# Side-chain replacements in a minibinder for a bacterial DUF4326 protein

The starting design is a 94-residue helical minibinder directed at a bacterial DUF4326 domain-containing protein. All structures and binding effects described here are computed, and none has been measured.

Target sequence: MTPVRVQLSRKAGWRMPDNTVKVDRTTRFGNPHDWRGWLDDARAHPFELPTAAHQVRWAQEQAAEAFAADARDGKLPDLSSLRGKNLACWCPRHQFCHADVLLKYANAPTECLASQPVPEHGGEG

Starting binder sequence: NYEKVRKKMKEIFEKNVDKAKTEEQKKIFAKSIKKLDSKEGFSKMFLIIFFAKRGVSDSFLKDKYGLSPKEVEVFKEFVKNRKKEIDELRKLGQ

Predicted structure:
Amino acid sequence: MTPVRVQLSRKAGWRMPDNTVKVDRTTRFGNPHDWRGWLDDARAHPFELPTAAHQVRWAQEQAAEAFAADARDGKLPDLSSLRGKNLACWCPRHQFCHADVLLKYANAPTECLASQPVPEHGGEG
Amino acid sequence: NYEKVRKKMKEIFEKNVDKAKTEEQKKIFAKSIKKLDSKEGFSKMFLIIFFAKRGVSDSFLKDKYGLSPKEVEVFKEFVKNRKKEIDELRKLGQ
């Protein structure tokens, strides 16, 4: 089965699906780009987005795009432990997030992975 | 608060033109100052500066905003050297 993104929940009775790994900010696979800081920065300029919810979604999408740029530059940690596993994060299911980037790069064919630099741990960032 | 933040950013950029080491640096900031005259240009420049301050990769800035490698270098050095003024700019807009 193709690995998928899973949305974490705090609701009573919710359980992590089998074969699923958390990739939120509590793990080394979290997105280091803090969308809340970017939203605070953006409040100092004109927004074309009509509501606070649209602005939050915009900021979260920018953080995911920044993570995707890191992946293209070979800056992600070693993703081998994520291969074949569903990835759980807090982001809304239909919104592009860093977990989509992780799914792509962790499950890429071996030929594509051969072009990736050796991963660096995020302790320097 | 838009006009206060725009005016302050323009002042900071103008000081940096005076301190520019090369004609290319001077041209980059002069071009950036002109972009601040519109809401769209100001928004773009504001985001470039604050994304650079937040440590996004060079590829993010290049791909999203069409910046040259030299422009990315200049803006990242600018934010490194002007942290306090940029933090004041953010607070002014809050």
């Amino acid at each position: 089965m193709t690995p998928v993104r899973v949305q974490l929940s705090r609701k009573a009775g919710w359980r992590m699906p089998d074969n699923t790994v958390k990739v939120d900010r509590t793990t080394r696979f979290g997105n280091p780009h803090d969308w809340r800081g970017w939203l605070d920065d953006a409040r100092a300029h004109p927004f074309e987005l009509p509501t606070a919810a649209h602005q939050v979604r915009w900021a979260q999408e920018q953080a995911a795009e920044a993570f995707a740029a890191d992946a293209r530059d070979g800056k992600l940690p070693d993703l081998s432990s994520l291969r074949g596993k569903n990835l759980a994060c807090w982001c809304p299911r239909h919104q592009f997030c860093h977990a989509d980037v992780l799914l792509k790069y962790a499950n890429a064919p071996t030929e594509c992975l051969a072009s990736q630099p050796v991963p660096e741990h995020g302790g320097e960032g | 608060n838009y006009e206060k933040v725009r005016k302050k950013m323009k002042e900071i950029f103008e000081k940096n033109v005076d301190k520019a080491k090369t004609e290319e640096q001077k041209k980059i900031f002069a071009k950036s100052i002109k972009k601040l005259d519109s809401k769209e240009g100001f928004s773009k420049m504001f985001l470039i500066i604050f994304f650079a301050k937040r440590g996004v990769s060079d590829s993010f800035l290049k791909d999203k905003y069409g910046l040259s490698p030299k422009e990315v270098e200049v803006f990242k050095e600018f934010v490194k050297n002007r942290k306090k003024e940029i933090d004041e700019l953010r607070k002014l807009g809050q």

Binder helix 3 lays F42, S43, F46, L47, F50, F51 and R54 along a target surface running from G37 to P46 and including W58 and Q62. Binder V56, in the following loop, meets target W38. Helix 4 presents S59, F60, D63 and K64 to the target helix spanning Q62 to D73, and R90 in helix 5 pairs with target D41.

## F46I + F51L

If the binder undergoes F46I + F51L, its complex is predicted to form much less readily. Both helix 3 positions lose reach: I46 keeps target H45 but not A44, and L51 keeps target W38 but not W58 or Q62. This mutant cannot show which change matters.

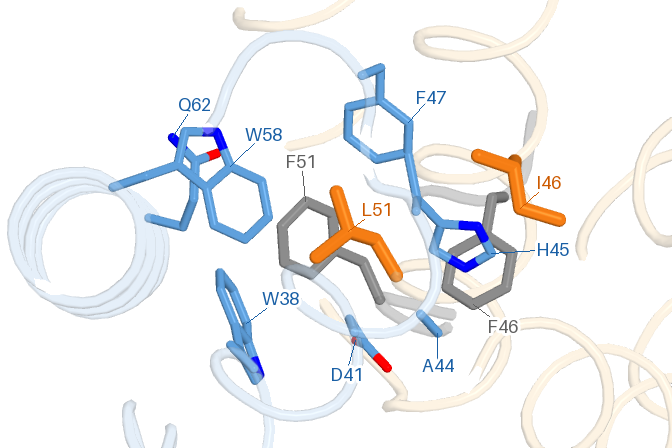
F46I + F51L near target W38, A44, H45, W58 and Q62, with old side chains gray, new ones orange and target residues blue. Each close-up shows one of several predicted models, with close polar atoms joined by dashes; only those that persist from model to model count as bonds in the text.

## G93N

G93N leaves predicted binding essentially unchanged. Glycine at the end of helix 5 only grazes target R43 and A44, and asparagine merely extends this light contact to D40. The starting design remains the running best.

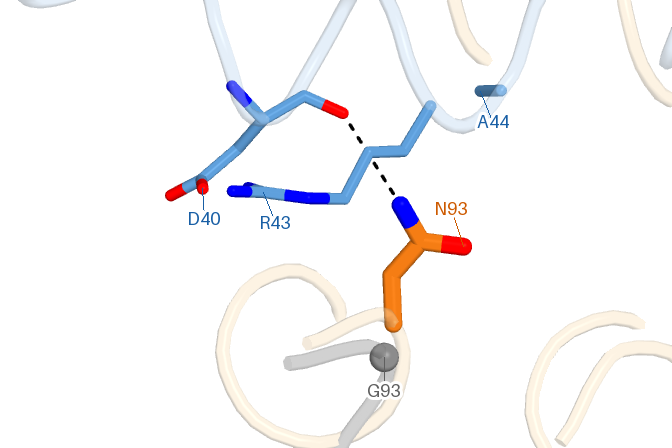
G93N beside target D40, R43 and A44.

## F60H

Judged against the running best, the F60H mutant's modelled hold is far looser. Histidine covers the same target residues as phenylalanine: E65, A66 and A69. The smaller, more polar ring probably suits the alanine methyl groups poorly.

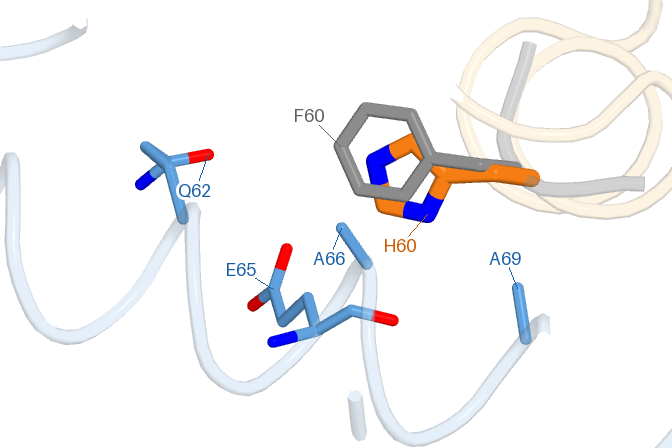
F60H with target E65, A66 and A69.

## S59K

With S59K, predicted affinity falls sharply. The helix 4 serine hydrogen-bonds to target D73, whereas the mutant cannot be placed reliably on the target. Lysine could in principle pair with D73, but its length, or a charge close to target R72, may be unwelcome.

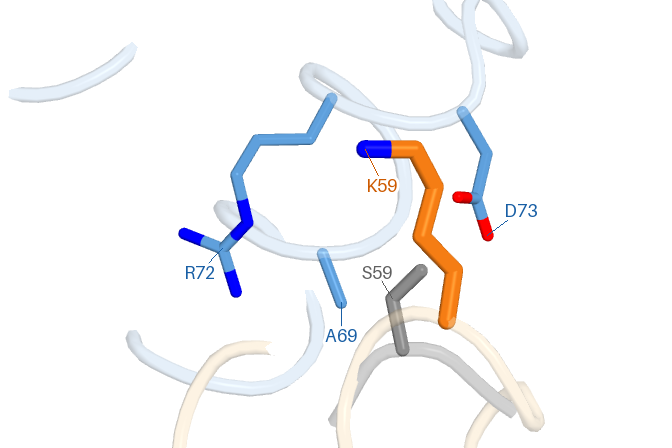
S59K near target A69, R72 and D73.

## F60T + R90H

For F60T + R90H, the computed consequence is much worse binding. The replacements remove the ring covering target A66 and A69 and the arginine paired with target D41. No dependable binding mode emerges, and either loss could be responsible.

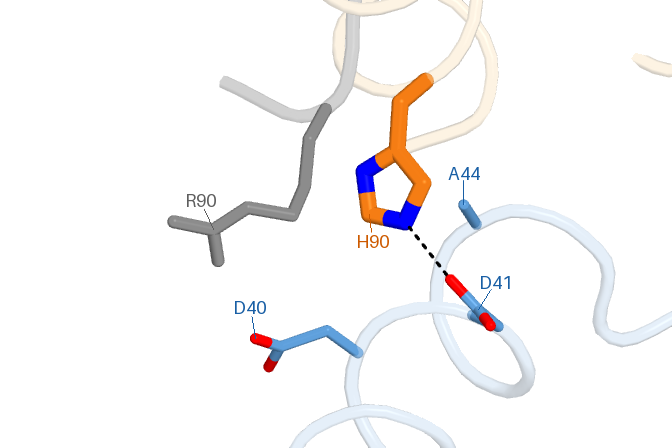
R90H near target D40, D41 and A44.

## F50L + V56S

If the binder takes F50L + V56S, the complex is expected to form far less readily. Originally F50 rests against target D41 and V56 against target W38. Both side chains shrink and the loop position turns polar, but the mutant's placement is too uncertain to trace either effect.

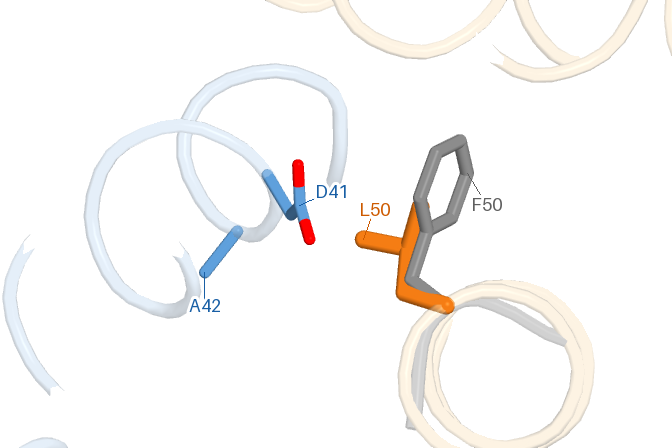
F50L near target D41 and A42, with the mutant overlaid on the earlier design's pose.

## F51V + S59H

F51V + S59H pushes predicted binding steeply downward. V51 retains target W38 but loses W58 and Q62, while H59 preserves the hydrogen bond to target D73 and also leans against that residue. Keeping this bond is evidently not enough, although the two replacements cannot be separated.

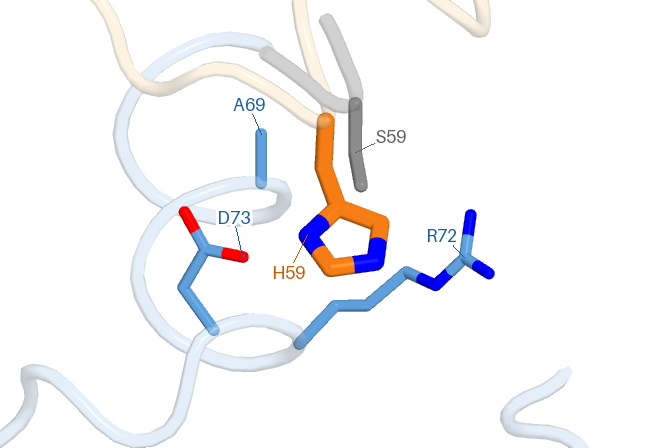
S59H beside target A69, R72 and D73.

## F46A + S57Y

Against the running best, F46A + S57Y has a much looser predicted hold. Alanine removes the ring lying on target A44 and H45, and tyrosine adds bulk where the loop serine just brushes target A69, D70, D73 and K75. Lost packing and crowding are both plausible causes, but the mutant's position is unresolved.

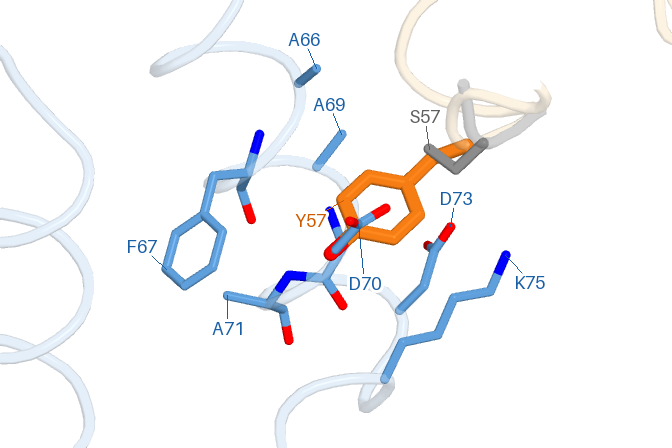
S57Y near target A69, D70, D73 and K75, with the mutant overlaid on the earlier design's pose.

## S59V + D63E

With S59V + D63E, modelled affinity rises. V59 gives up the hydrogen bond to target D73 and instead nestles against A69 and D73, while E63 maintains the salt bridge to target R72. A compact nonpolar group may suit A69, and the longer acid may reach R72 more easily. Both replacements enter the running best.

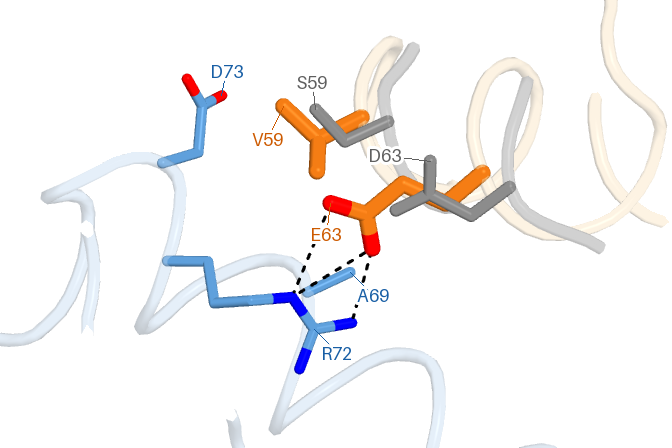
S59V + D63E with target A69, R72 and D73.

## F51A

For F51A, the prediction is improved binding, and the replacement is carried forward. Phenylalanine touches target W38, W58 and Q62, whereas alanine makes no persistent contact. Nearby, target H45 gains contact with binder F42 and loses it with binder L47.

The contacts alone do not explain the gain, though a small residue may let helix 3 settle differently. The earlier losses with leucine and valine here may therefore stem from their accompanying replacements.

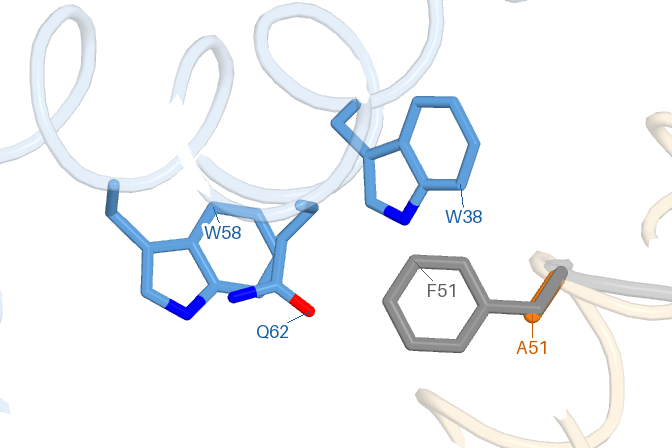
F51A facing target W38, W58 and Q62.

## S57R + Y65L

If the running best acquires S57R + Y65L, the complex is predicted to form much less readily. Where serine only skims the surface, R57 forms salt bridges with target D70 and D73, while L65 drops the tyrosine's faint contact with target Q62.

Elsewhere, binder A51, V59 and K64 gain contacts, but binder F42 leaves target H45 and binder R90 loses a salt bridge to target D40. The new charge pairs may not repay this rearrangement, or the tyrosine may support the binder's fold.

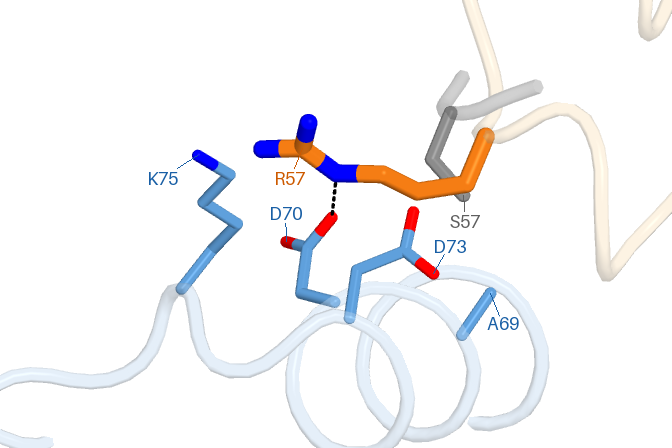
S57R among target A69, D70, D73 and K75.

## F42M + V56I

F42M + V56I drives computed binding far downward. Position 42 shifts from target H45 to P46, although binder L47 regains H45. I56 keeps target W38 and also reaches H33. Losing ring contact with H45 or overfilling the loop site could each account for the result.

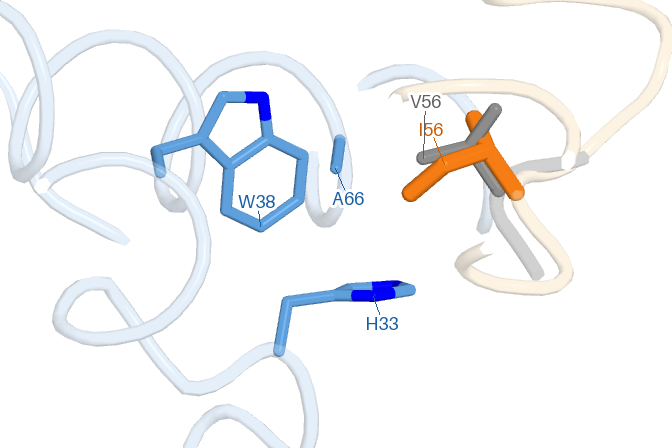
V56I with target H33, W38 and A66.

## L47F + E63D

Judged against the running best, the predicted hold of L47F + E63D is neither firmer nor looser. The new binder ring keeps target W58 and trades target F47 for D41 and H45, while D63 still pairs with target R72. Binder Y2, V5 and K39 gain contacts around target P46 and F47, but binder F42 loses target H45 and binder R90 loses target D40. These shifts may cancel, and the pair is not retained.

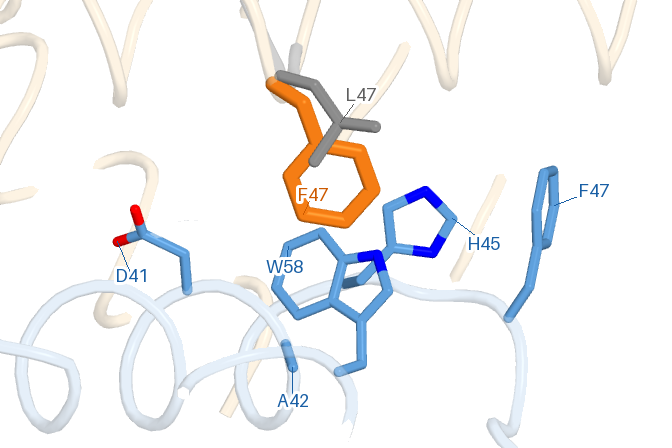
Binder L47F near target D41, H45, F47 and W58.

## F60L + E63M

With F60L + E63M, expected affinity falls. Leucine still covers target E65, A66 and A69, and methionine lies along target R72 but cannot form the salt bridge. Binder S57 gains contact with target A69 and a hydrogen bond to D73, which apparently do not offset the loss of ring, charge or both.

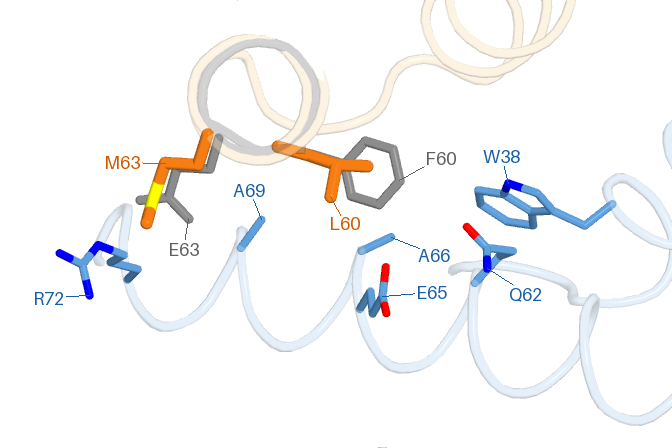
F60L + E63M with target E65, A66, A69 and R72.

## V59Y

For V59Y, modelled binding worsens. Tyrosine keeps target A69 and hydrogen-bonds to R72, but gives up the valine's contact with D73. Together with the lysine and histidine mutants, this suggests that position 59 favors a compact side chain.

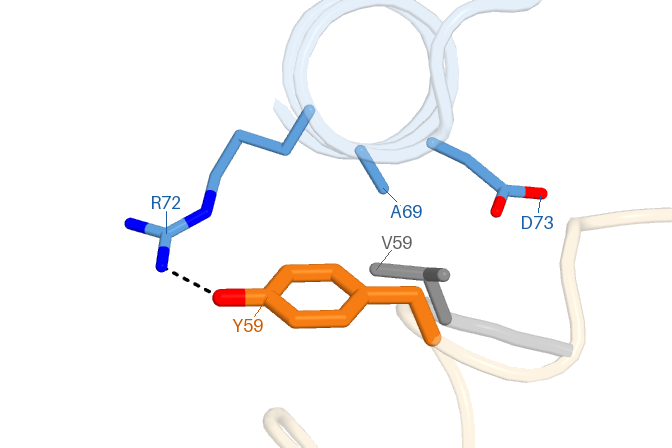
V59Y beside target A69, R72 and D73.

## E63D

If the binder undergoes E63D alone, the complex is predicted to form about as readily. Aspartate lies less extensively against target R72 but preserves the salt bridge. Acid length thus seems unimportant, pointing to S59V as the likelier source of the earlier paired gain. E63 stays in the running best.

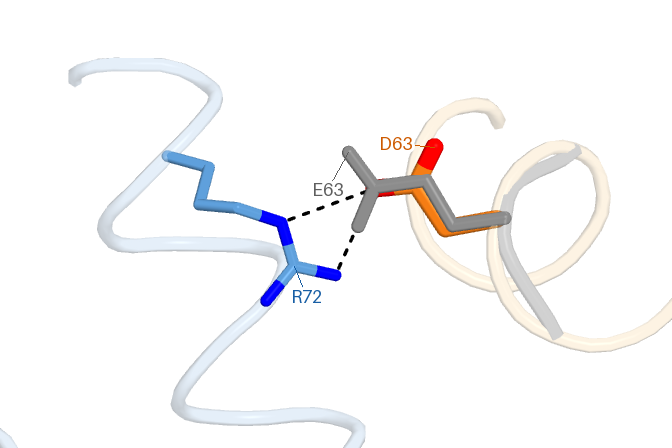
E63D facing target R72.

## F50Y

F50Y moves predicted binding in neither direction. Both rings rest against target D41, and the added hydroxyl finds no hydrogen-bond partner on the target. The phenylalanine is kept.

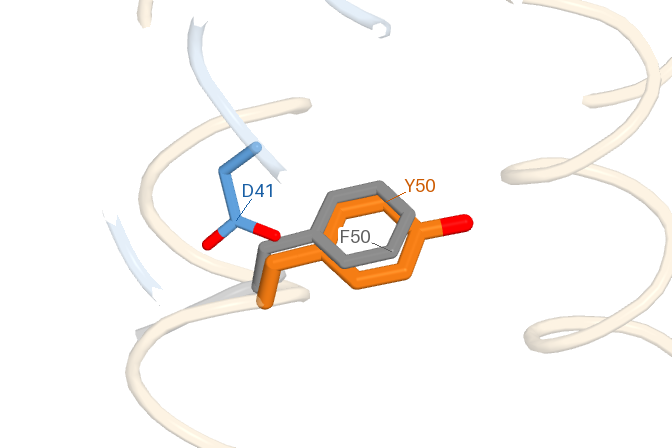
F50Y against target D41.

## R54P

Against the running best, the R54P mutant's computed hold is far looser. Arginine hydrogen-bonds to the backbone of target G37, lies across G37 and W38, and forms a salt bridge with D41. Proline sustains none of this and may also distort the end of helix 3. Binder K53 takes up target D41, and binder A51 and F60 meet target W38, but binder F42 and R90 lose target H45 and D40, respectively.

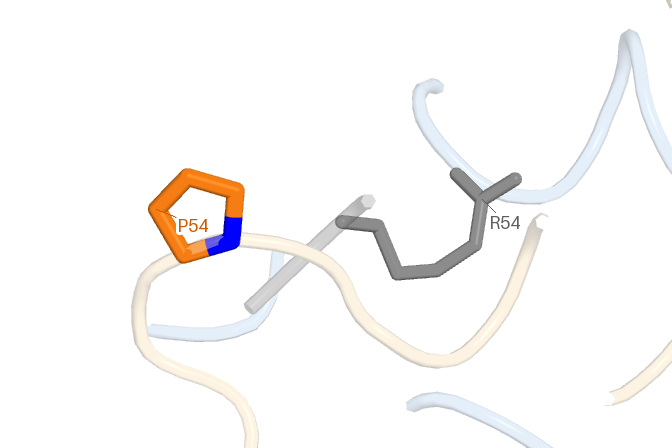
R54P, with the old binder overlaid on the new pose and no target residue close enough to draw.

## The final design and the target's preferences

The best design overall carries F51A + S59V + D63E. It is predicted to bind far better than the starting design, and its interface is modelled with confidence.

Final binder sequence: NYEKVRKKMKEIFEKNVDKAKTEEQKKIFAKSIKKLDSKEGFSKMFLIIFAAKRGVSDVFLKEKYGLSPKEVEVFKEFVKNRKKEIDELRKLGQ

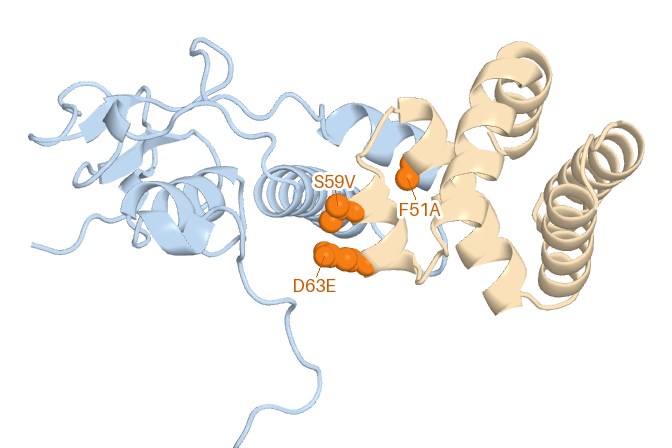
The final complex, with the target pale blue, the binder pale orange and side chains that differ from the start as orange spheres.

The predictions favor arginine at binder position 54, engaging target G37, W38 and D41, and phenylalanine at 60, over target A66 and A69. They also favor alanine at 51, a compact nonpolar residue at 59 and an acid of either length at 63, opposite target R72. Position 50 accepts phenylalanine or tyrosine, and position 93 glycine or asparagine.

Binder F42 and F46 against target H45, V56 against target W38, and R90 against target D40 and D41 are prudent to keep, although each is tested only in a double mutant. Binder L47, against target F47 and W58, and K64, paired with target E65, complete the interface.

The predictions disfavor proline at 54, histidine at 60, long or bulky side chains at 59 and, less certainly, bulk at 57. On this target, an added hydrogen bond or salt bridge does not by itself mean stronger predicted binding.